Scientist: The residue that stands out at this site is a leucine near the end of the target's chain, resting against the nanobody's framework. The target is a DUF835 domain-containing protein from unclassified Euryarchaeota, possibly just one domain of it.

Target sequence: MGPRLVRGQGYLVLGPIDRAPGFAQVLAKAREATLWITHRQGASLPDSGEILRVTTLDGAPGTVDPRRVKDLRAAVARFLDARGPGTIVLDCLDVLGAHGGPERVVRALEDLHEEVALRGAVLAVFADPETANPRMLAWLEREFEIFPRAADPRGDEARLLA

Starting nanobody: QVQLQESGGGLVQAGGSLRLSCAASGSTDSLDLMGWYRQAPGKEREQVAGIFSGGDTNYADSVKGRFTISRDNDTVYLQMNSLKPEDTAVYYCAAIRIERGDSIDIHIYWGQGTQVTVSS

Computed backbone of the complex, before any changes:
Amino acid sequence: MGPRLVRGQGYLVLGPIDRAPGFAQVLAKAREATLWITHRQGASLPDSGEILRVTTLDGAPGTVDPRRVKDLRAAVARFLDARGPGTIVLDCLDVLGAHGGPERVVRALEDLHEEVALRGAVLAVFADPETANPRMLAWLEREFEIFPRAADPRGDEARLLA
Amino acid sequence: QVQLQESGGGLVQAGGSLRLSCAASGSTDSLDLMGWYRQAPGKEREQVAGIFSGGDTNYADSVKGRFTISRDNDTVYLQMNSLKPEDTAVYYCAAIRIERGDSIDIHIYWGQGTQVTVSS
């Protein structure tokens, strides 16, 4: 049995965040309802996926203002209402922290974790341990399951996605 | 169960070319991604190139413009041009099947690897 993502769970993916696009892409192409919450420009997914772009430019559909991080839960809930249980991929912790501060981002992540558990969805949060805010990282390491598991003898196999 | 067989590795001078092949057999009809990964001594395995079931491709930045991935049925190829000594590694074919249900099960299949050595 290879690595798995259990529905209702939150996962922390440690490493370069530039692996998040491949992770989101492979899930969406496998027809997993996938919401990719990202600051990256030019992000796209196939039809089973959607982009929630984190930007301070107000008003555009499919965006969230990083200064209003509490809005993330409602955006995720709307996605899951429309698509059923899916996977939420978040790779923009540094941007969120820079605008909302680490305490507000942690509270938003708690809310997202609760929504995911309620909806039977998966939450995957990408964080680079070399650049991530230490408080947010410490909280994530405590509250989220590490993916892939560090002690897994097949760890190289799981790095294909992350 | 999927089995992967690589071929095409070898020794080549810098600036040269090699073509790797990977034949997939077994239950291949629902593979979501096939691709090439490489591992140099003392380094972590890294993605080189991937091809999705729908035909889209991706590449590591270090090989863009020099390497091309392609597929013919259940065989995947990696054309490697303008080879550099830093491309020296064991190259692995890999395939991914994702099964969705109460969990998302990720099935990863690996070939045995083929050595590519680029001399200066």

How do they meet?

Colleague: Every structure and binding effect here is computed, not measured. That leucine is the target's Leu160, counting sequentially along each chain rather than by an antibody scheme. The binder's CDR3 runs along the target's N-terminal stretch, Pro3 to Arg7, while all three CDRs touch the helix carrying target Val26, Lys29 and Ala30. Each step makes substitutions in the baseline, the best binder so far.

Scientist: Does Ile98→Asn/Arg100→Ser/Gly101→Phe, all in CDR3, weaken or strengthen the predicted grip?

Colleague: It weakens the predicted grip greatly, leaving no reliable pose. In the baseline, Ile98 lies against target Val26 and Ala30, Arg100 hydrogen-bonds to the target's helix end, and Gly101's backbone bonds to target Arg7. Polar asparagine may suit that greasy patch poorly, but the causes can't be separated.

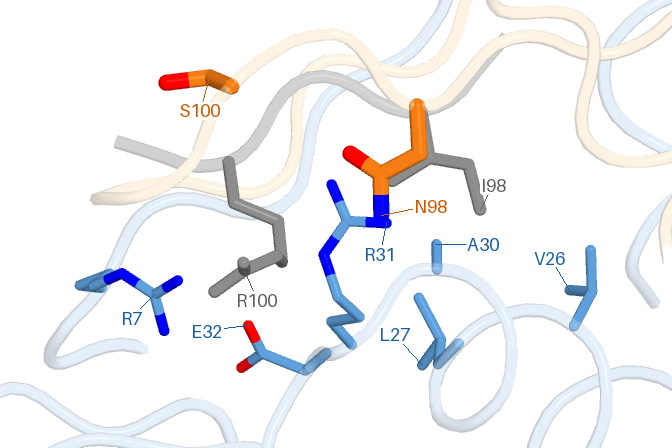
Arg100→Ser and Ile98→Asn, laid onto the earlier pose near target Arg7, Val26 and Ala30, with old side chains gray, new ones orange and target residues blue. Throughout, dashed lines are the polar contacts of just the one model drawn; only those that persist from model to model count as bonds in the text.

Scientist: I'm considering ordering Arg100→Tyr/His107→Leu/Ile108→Leu. Is it expected to bind better or worse?

Colleague: Worse; predicted binding drops. Tyr100 removes a positive charge near target Arg7 and keeps the backbone bond to Ala30, but loses Arg31. Position 107 still only grazes the target, and Leu108 keeps isoleucine's partners, so there is no clear culprit.

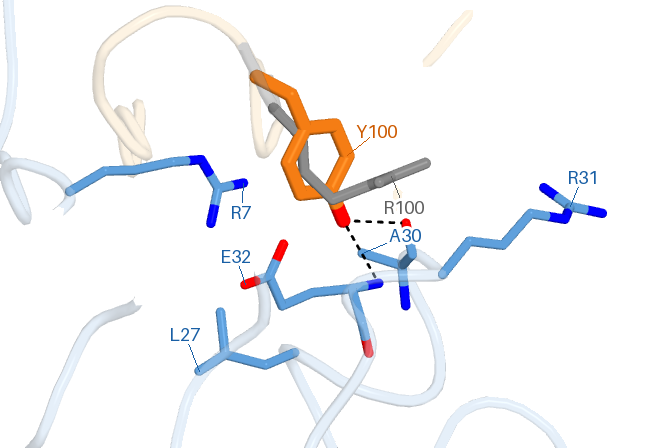
Arg100→Tyr beside target Arg7, Ala30, Arg31 and Glu32.

Scientist: Is Ile98→Leu/Asp102→Ser/Ile106→Thr predicted to raise or lower binding?

Colleague: It is predicted to lower it. Leu98 reaches more of the target, but Ser102 loses the backbone bond to target Arg7, and the smaller, polar Thr106 lets go of target Phe147 and Leu161. Binder Asp56 also loses its salt bridge to target Lys29.

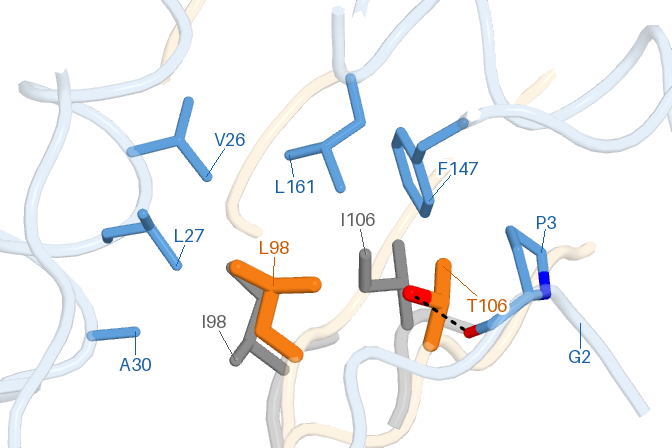
Ile106→Thr and Ile98→Leu near target Pro3, Val26, Phe147 and Leu161.

Scientist: Should Leu33→Gln/Ser103→Val/Ile104→Phe be avoided?

Colleague: Yes, predicted binding falls sharply, and no dependable pose emerges. In the baseline, CDR1's Leu33 touches target Val26, Ser103 skims the strand, and Ile104 sits among target Leu5, Arg7, Leu27 and Glu32. A rigid ring may not fit there, though glutamine's polarity could also matter.

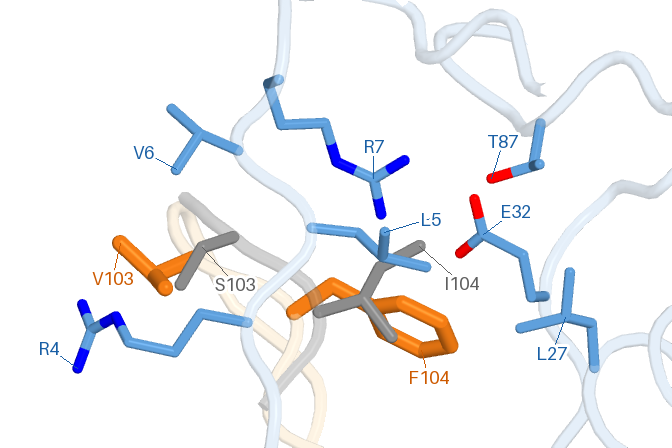
Ile104→Phe and Ser103→Val near target Leu5, Arg7, Leu27 and Glu32.

Scientist: Does Ile98→Met/Ile106→Trp strengthen or weaken the modelled complex?

Colleague: It weakens the modelled complex. Met98 adds target Leu27 to its partners, and Trp106 adds Phe23 and Leu27 while keeping isoleucine's. These richer contacts don't explain the decline.

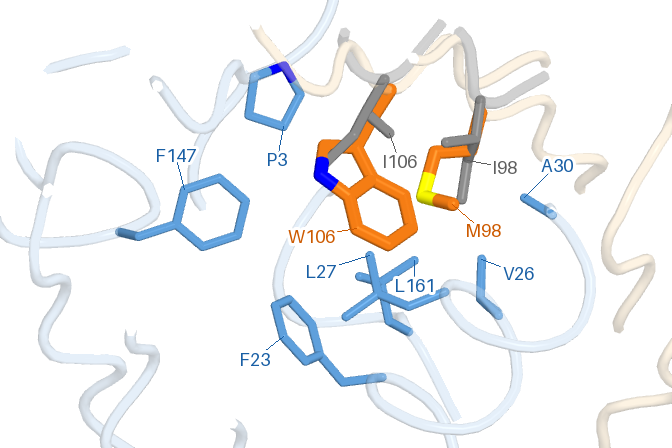
Ile106→Trp and Ile98→Met near target Phe23, Val26, Leu27 and Phe147.

Scientist: Is Asp56→Asn/Ile104→Met/Ile106→Thr expected to bind less or more avidly?

Colleague: Far less avidly, by prediction, with no trustworthy pose. Neutral asparagine cannot keep CDR2's salt bridge to target Lys29, and both isoleucines holding CDR3 against the target's hydrophobic side chains are replaced. Any of these could contribute.

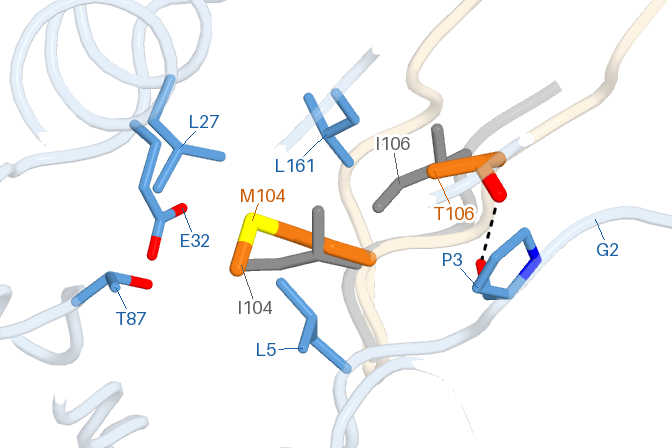
Ile104→Met and Ile106→Thr near target Pro3, Leu5, Leu27 and Leu161.

Scientist: What does Phe52→Tyr/Arg100→Leu do to the grip?

Colleague: It strengthens the predicted grip, and this becomes the baseline. In CDR2, Tyr52 covers target Gln25, Val26 and Lys29 just as phenylalanine does. Leu100 gives up arginine's hydrogen bonds but stays against target Glu32, with no charge to repel Arg7. That relief may help, yet Tyr100 offers it too in a losing variant, and neither substitution is tested alone.

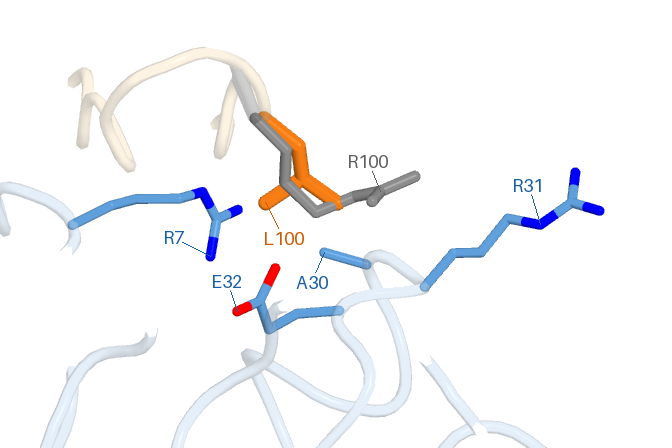
Arg100→Leu beside target Arg7, Ala30, Arg31 and Glu32.

Scientist: If I order Ile104→Thr/Asp105→Ile, should I expect better or worse binding?

Colleague: Much worse, according to the prediction. Thr104 keeps its backbone pairing and contact with target Leu5 but no longer reaches Arg7 or Glu32, suggesting that it underfills the space. Ile105 swaps a salt bridge to target Arg4 for packing against Gly2 and Arg4.

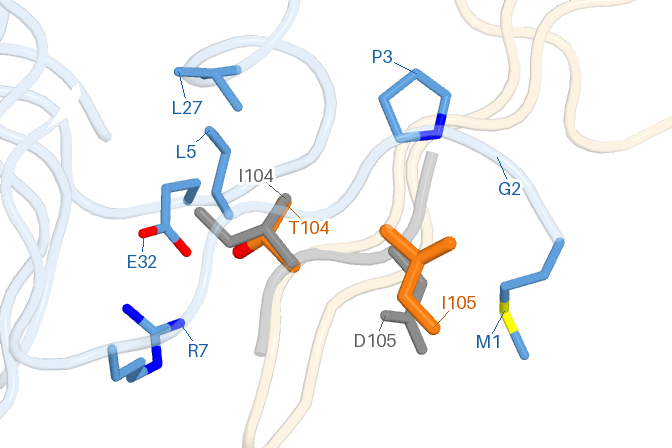
Ile104→Thr and Asp105→Ile near target Gly2, Leu5, Arg7 and Glu32.

Scientist: Would Ala94→Met/Asp105→Phe/Ile106→Trp be expected to raise or lower binding?

Colleague: It is expected to raise it, so all three join the baseline. Where Ile106 touches target Pro3 and Leu161, tryptophan also reaches Leu5, Phe23, Val26, Leu27 and Phe147, plausibly filling a hydrophobic pocket. Phe105 trades the salt bridge for packing against target Met1 and Arg4, while Met94 loses alanine's contact with target Leu160. Trp106 loses earlier alongside Met98, so its benefit is an inference and may depend on its neighbours.

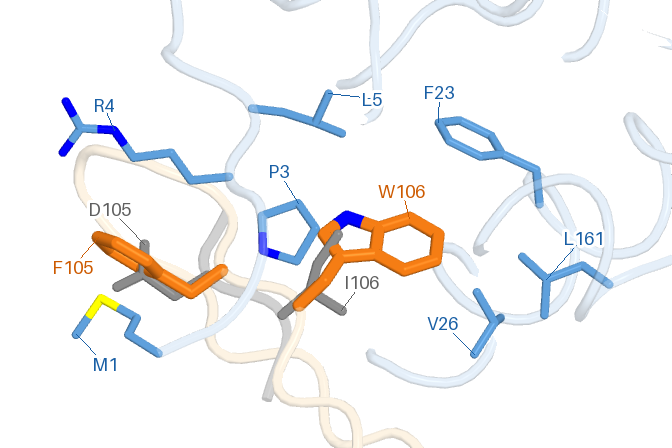
Ile106→Trp and Asp105→Phe near target Met1, Arg4, Phe23 and Leu161.

Scientist: Is Asp32→Asn/Ser53→Tyr/Leu100→Asn one to avoid?

Colleague: Yes, modelled binding drops. CDR1's position 32 still touches target Ala30, and CDR2's position 53 still only brushes Lys29. Asn100 gains a hydrogen bond to the target's Ala30 backbone but leaves Glu32, and binder Ile98 slips off target Leu27. The bond may not repay the lost packing.

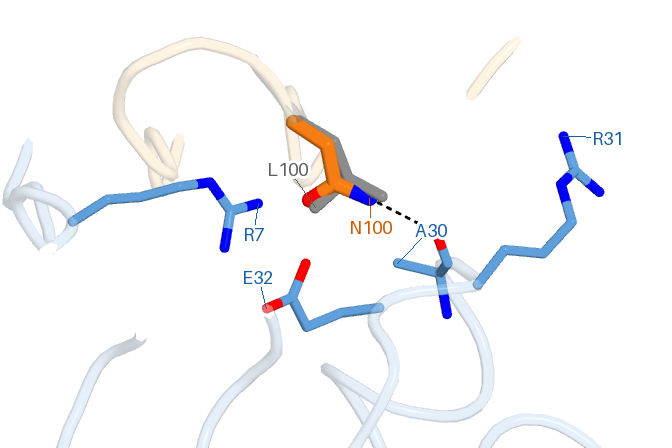
Leu100→Asn beside target Ala30, Arg31 and Glu32.

Scientist: Is the computed complex stronger or weaker with Ile98→Met/Asp102→Gln?

Colleague: Weaker, in the prediction. Met98 keeps target Val26 and Ala30 but loses Leu27, which binder Ile104 picks up. Position 102 hardly meets target Arg7 either way, though glutamine removes a negative charge near it. Both Met98 variants lose, hinting that flexible methionine suits this spot less than branched isoleucine.

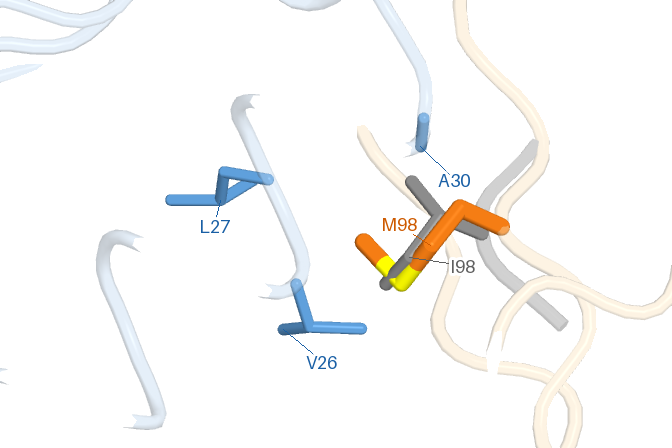
Ile98→Met against target Val26, Leu27 and Ala30.

Scientist: Is Ile98→Tyr/Asp102→Glu/Trp106→Asn predicted to bind more or less avidly?

Colleague: Much less avidly, as computed, and no pose is convincing. Glu102 preserves the charge, but small, polar asparagine can hardly replace tryptophan among the target's hydrophobic residues, and Tyr98 may crowd the helix. Without a pose, those remain guesses.

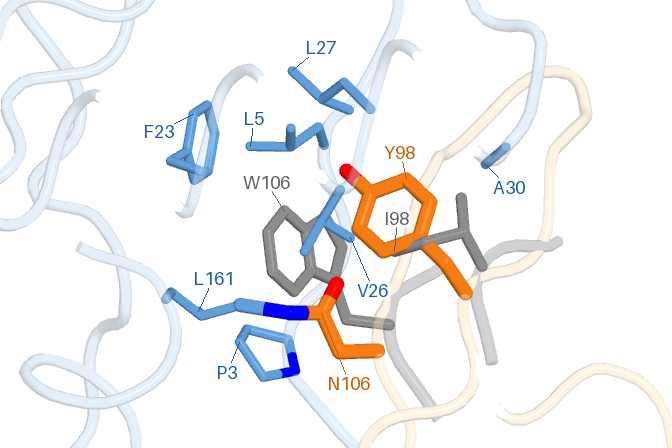
Trp106→Asn and Ile98→Tyr near target Phe23, Val26, Leu27 and Leu161.

Scientist: Does Asn58→Tyr/Ile98→Phe/Phe105→Asp tighten or loosen the modelled grip?

Colleague: It loosens the predicted grip. CDR2's position 58 makes no lasting contact in either form. Asp105 restores the salt bridge to target Arg4 but abandons Met1. Phe98 keeps isoleucine's partners, while binder Trp106 loses target Val26 and Leu27, so the two rings may compete for space.

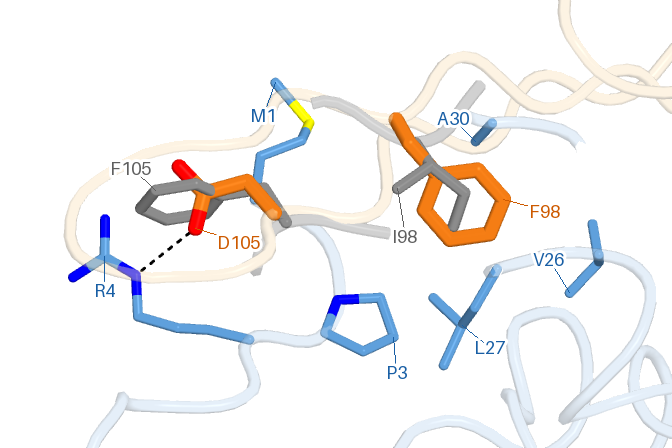
Ile98→Phe and Phe105→Asp near target Met1, Arg4, Val26 and Leu27.

Scientist: Suppose I order Leu33→Ile/Ser103→Met/Ile104→Leu. Better or worse?

Colleague: Worse; binding is expected to drop. Position 33 stays marginal and Met103 gains packing against target Arg4, but Leu104 loses Arg7. Binder Tyr52 also shifts off target Gln25 and Lys29, and Asp32 off Ala30. Side-chain shape at 104 may matter, beyond hydrophobicity alone.

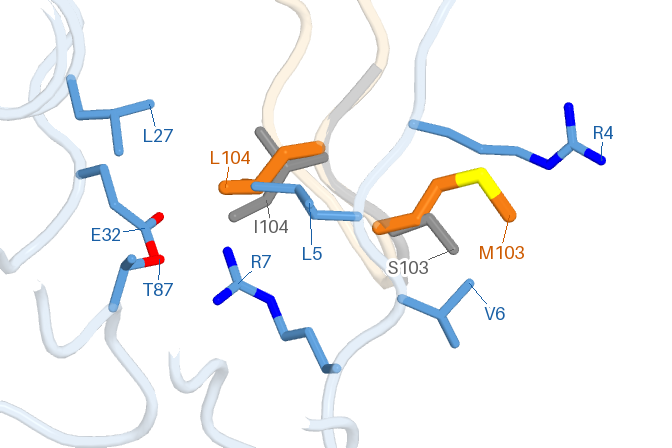
Ile104→Leu and Ser103→Met near target Arg4, Leu5, Arg7 and Glu32.

Scientist: Would predicted binding rise or fall with Leu100→Val/Ile108→Trp?

Colleague: Fall steeply, the prediction says. Val100 keeps target Glu32 and adds Ala30, although binder Asp32 loses Ala30. Ile108 packs against target Leu160 and bonds through its backbone to Arg154, whereas Trp108 holds no stable contact. That loss is the likelier cause.

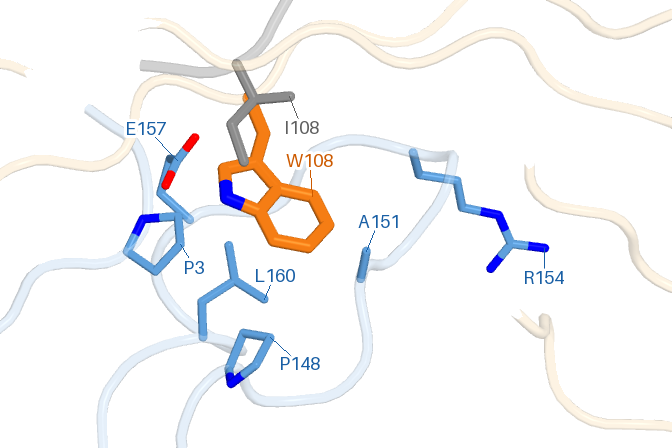
Ile108→Trp near target Arg154, Glu157 and Leu160.

Scientist: Should I steer clear of Asp102→Arg/Ser103→Arg/Ile104→Glu?

Colleague: Yes, predicted binding drops heavily, and the pose shifts. Glu104 forms a salt bridge with target Arg4, but the backbone pairing with target Leu5 passes to binder Phe105, and Trp106 loses its bond to target Pro3. Arg103 now pairs with target Arg7, which Arg102 only grazes. The loop seems to slip out of register, perhaps to keep glutamate out of isoleucine's niche.

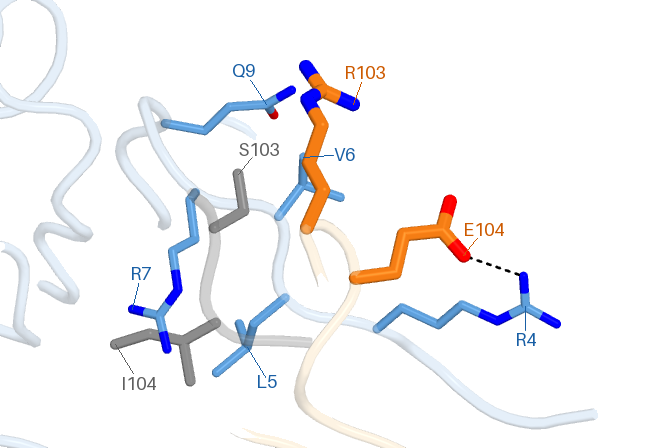
Ile104→Glu and Ser103→Arg near target Arg4, Leu5, Val6 and Arg7, with the old binder laid onto the new pose.

Scientist: Does Gly54→Glu/Phe105→Trp strengthen or weaken the computed complex?

Colleague: Neither; predicted binding is about the same, and the baseline stays. Trp105 lies against target Met1 and Arg4 as phenylalanine does. CDR2's Glu54 turns a faint contact with target Lys29 into a salt bridge, which may add little because binder Asp56 already pairs with that lysine.

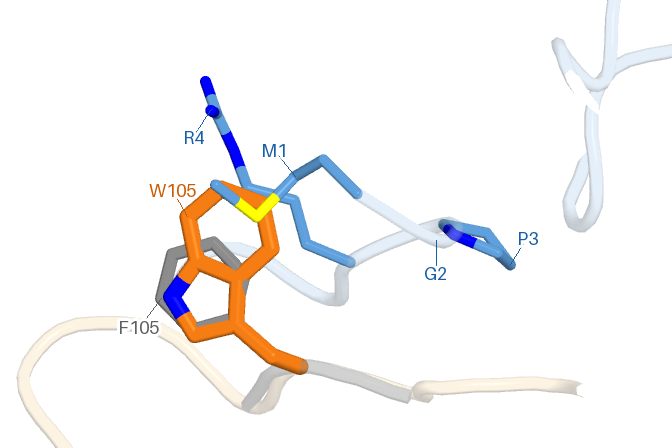
Phe105→Trp beside target Met1, Gly2, Pro3 and Arg4.

Scientist: Is Tyr52→Trp/Phe105→Gln/Ile108→Met expected to be a less or more avid binder?

Colleague: Less avid, as modelled. Trp52 loses target Gln25, Gln105 trades target Met1 for hydrogen bonds to the Gly2 and Pro3 backbone, and Met108 leaves target Leu160. The framework's Glu44 also loses its salt bridge to target Arg159, so the damage can't be pinned on one substitution.

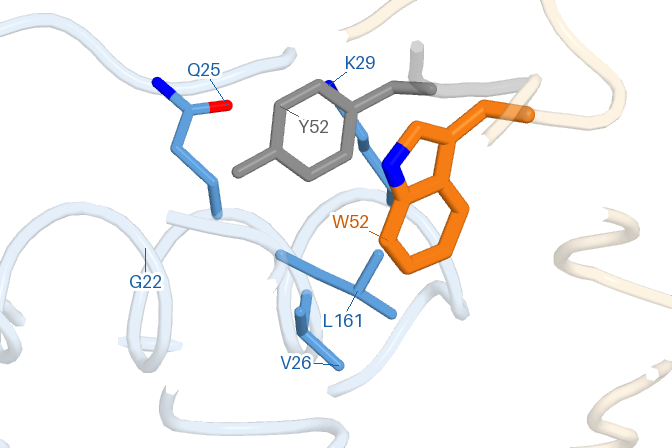
Tyr52→Trp near target Gln25, Val26 and Lys29.

Scientist: Which design comes out best overall?

Colleague: The one carrying Phe52→Tyr/Ala94→Met/Arg100→Leu/Asp105→Phe/Ile106→Trp. It is predicted to bind better than the start, with moderate confidence in its interface.

Final sequence: QVQLQESGGGLVQAGGSLRLSCAASGSTDSLDLMGWYRQAPGKEREQVAGIYSGGDTNYADSVKGRFTISRDNDTVYLQMNSLKPEDTAVYYCMAIRIELGDSIFWHIYWGQGTQVTVSS

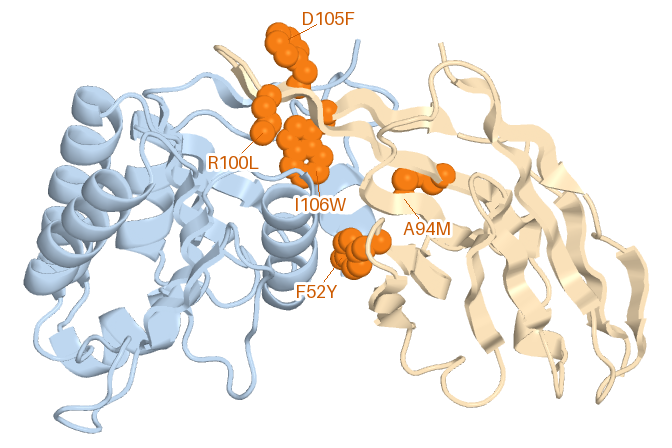
The whole final complex, with the target pale blue, the binder pale orange and side chains that differ from the start as orange spheres.

Scientist: So what does this target want from a binder?

Colleague: The predictions favor a CDR3 whose backbone pairs with target Pro3 and Leu5 through positions 106 and 104. They favor tryptophan at 106, in the pocket around target Phe23, Phe147 and Leu161, and isoleucine at 98 against the Val26 helix, at 104 against Leu5 and at 108 against Leu160. An aromatic ring suits 105, and leucine suits 100. Around that core, the best design sets Tyr52 and Asp56 against target Lys29, and framework Tyr37 and Trp110 against target Leu160.

They disfavor small polar residues at 106, tryptophan at 108 and every replacement tried at 98 or 104, though these all come in combinations. A new salt bridge or hydrogen bond appears to be a poor trade for well-fitted hydrophobic packing.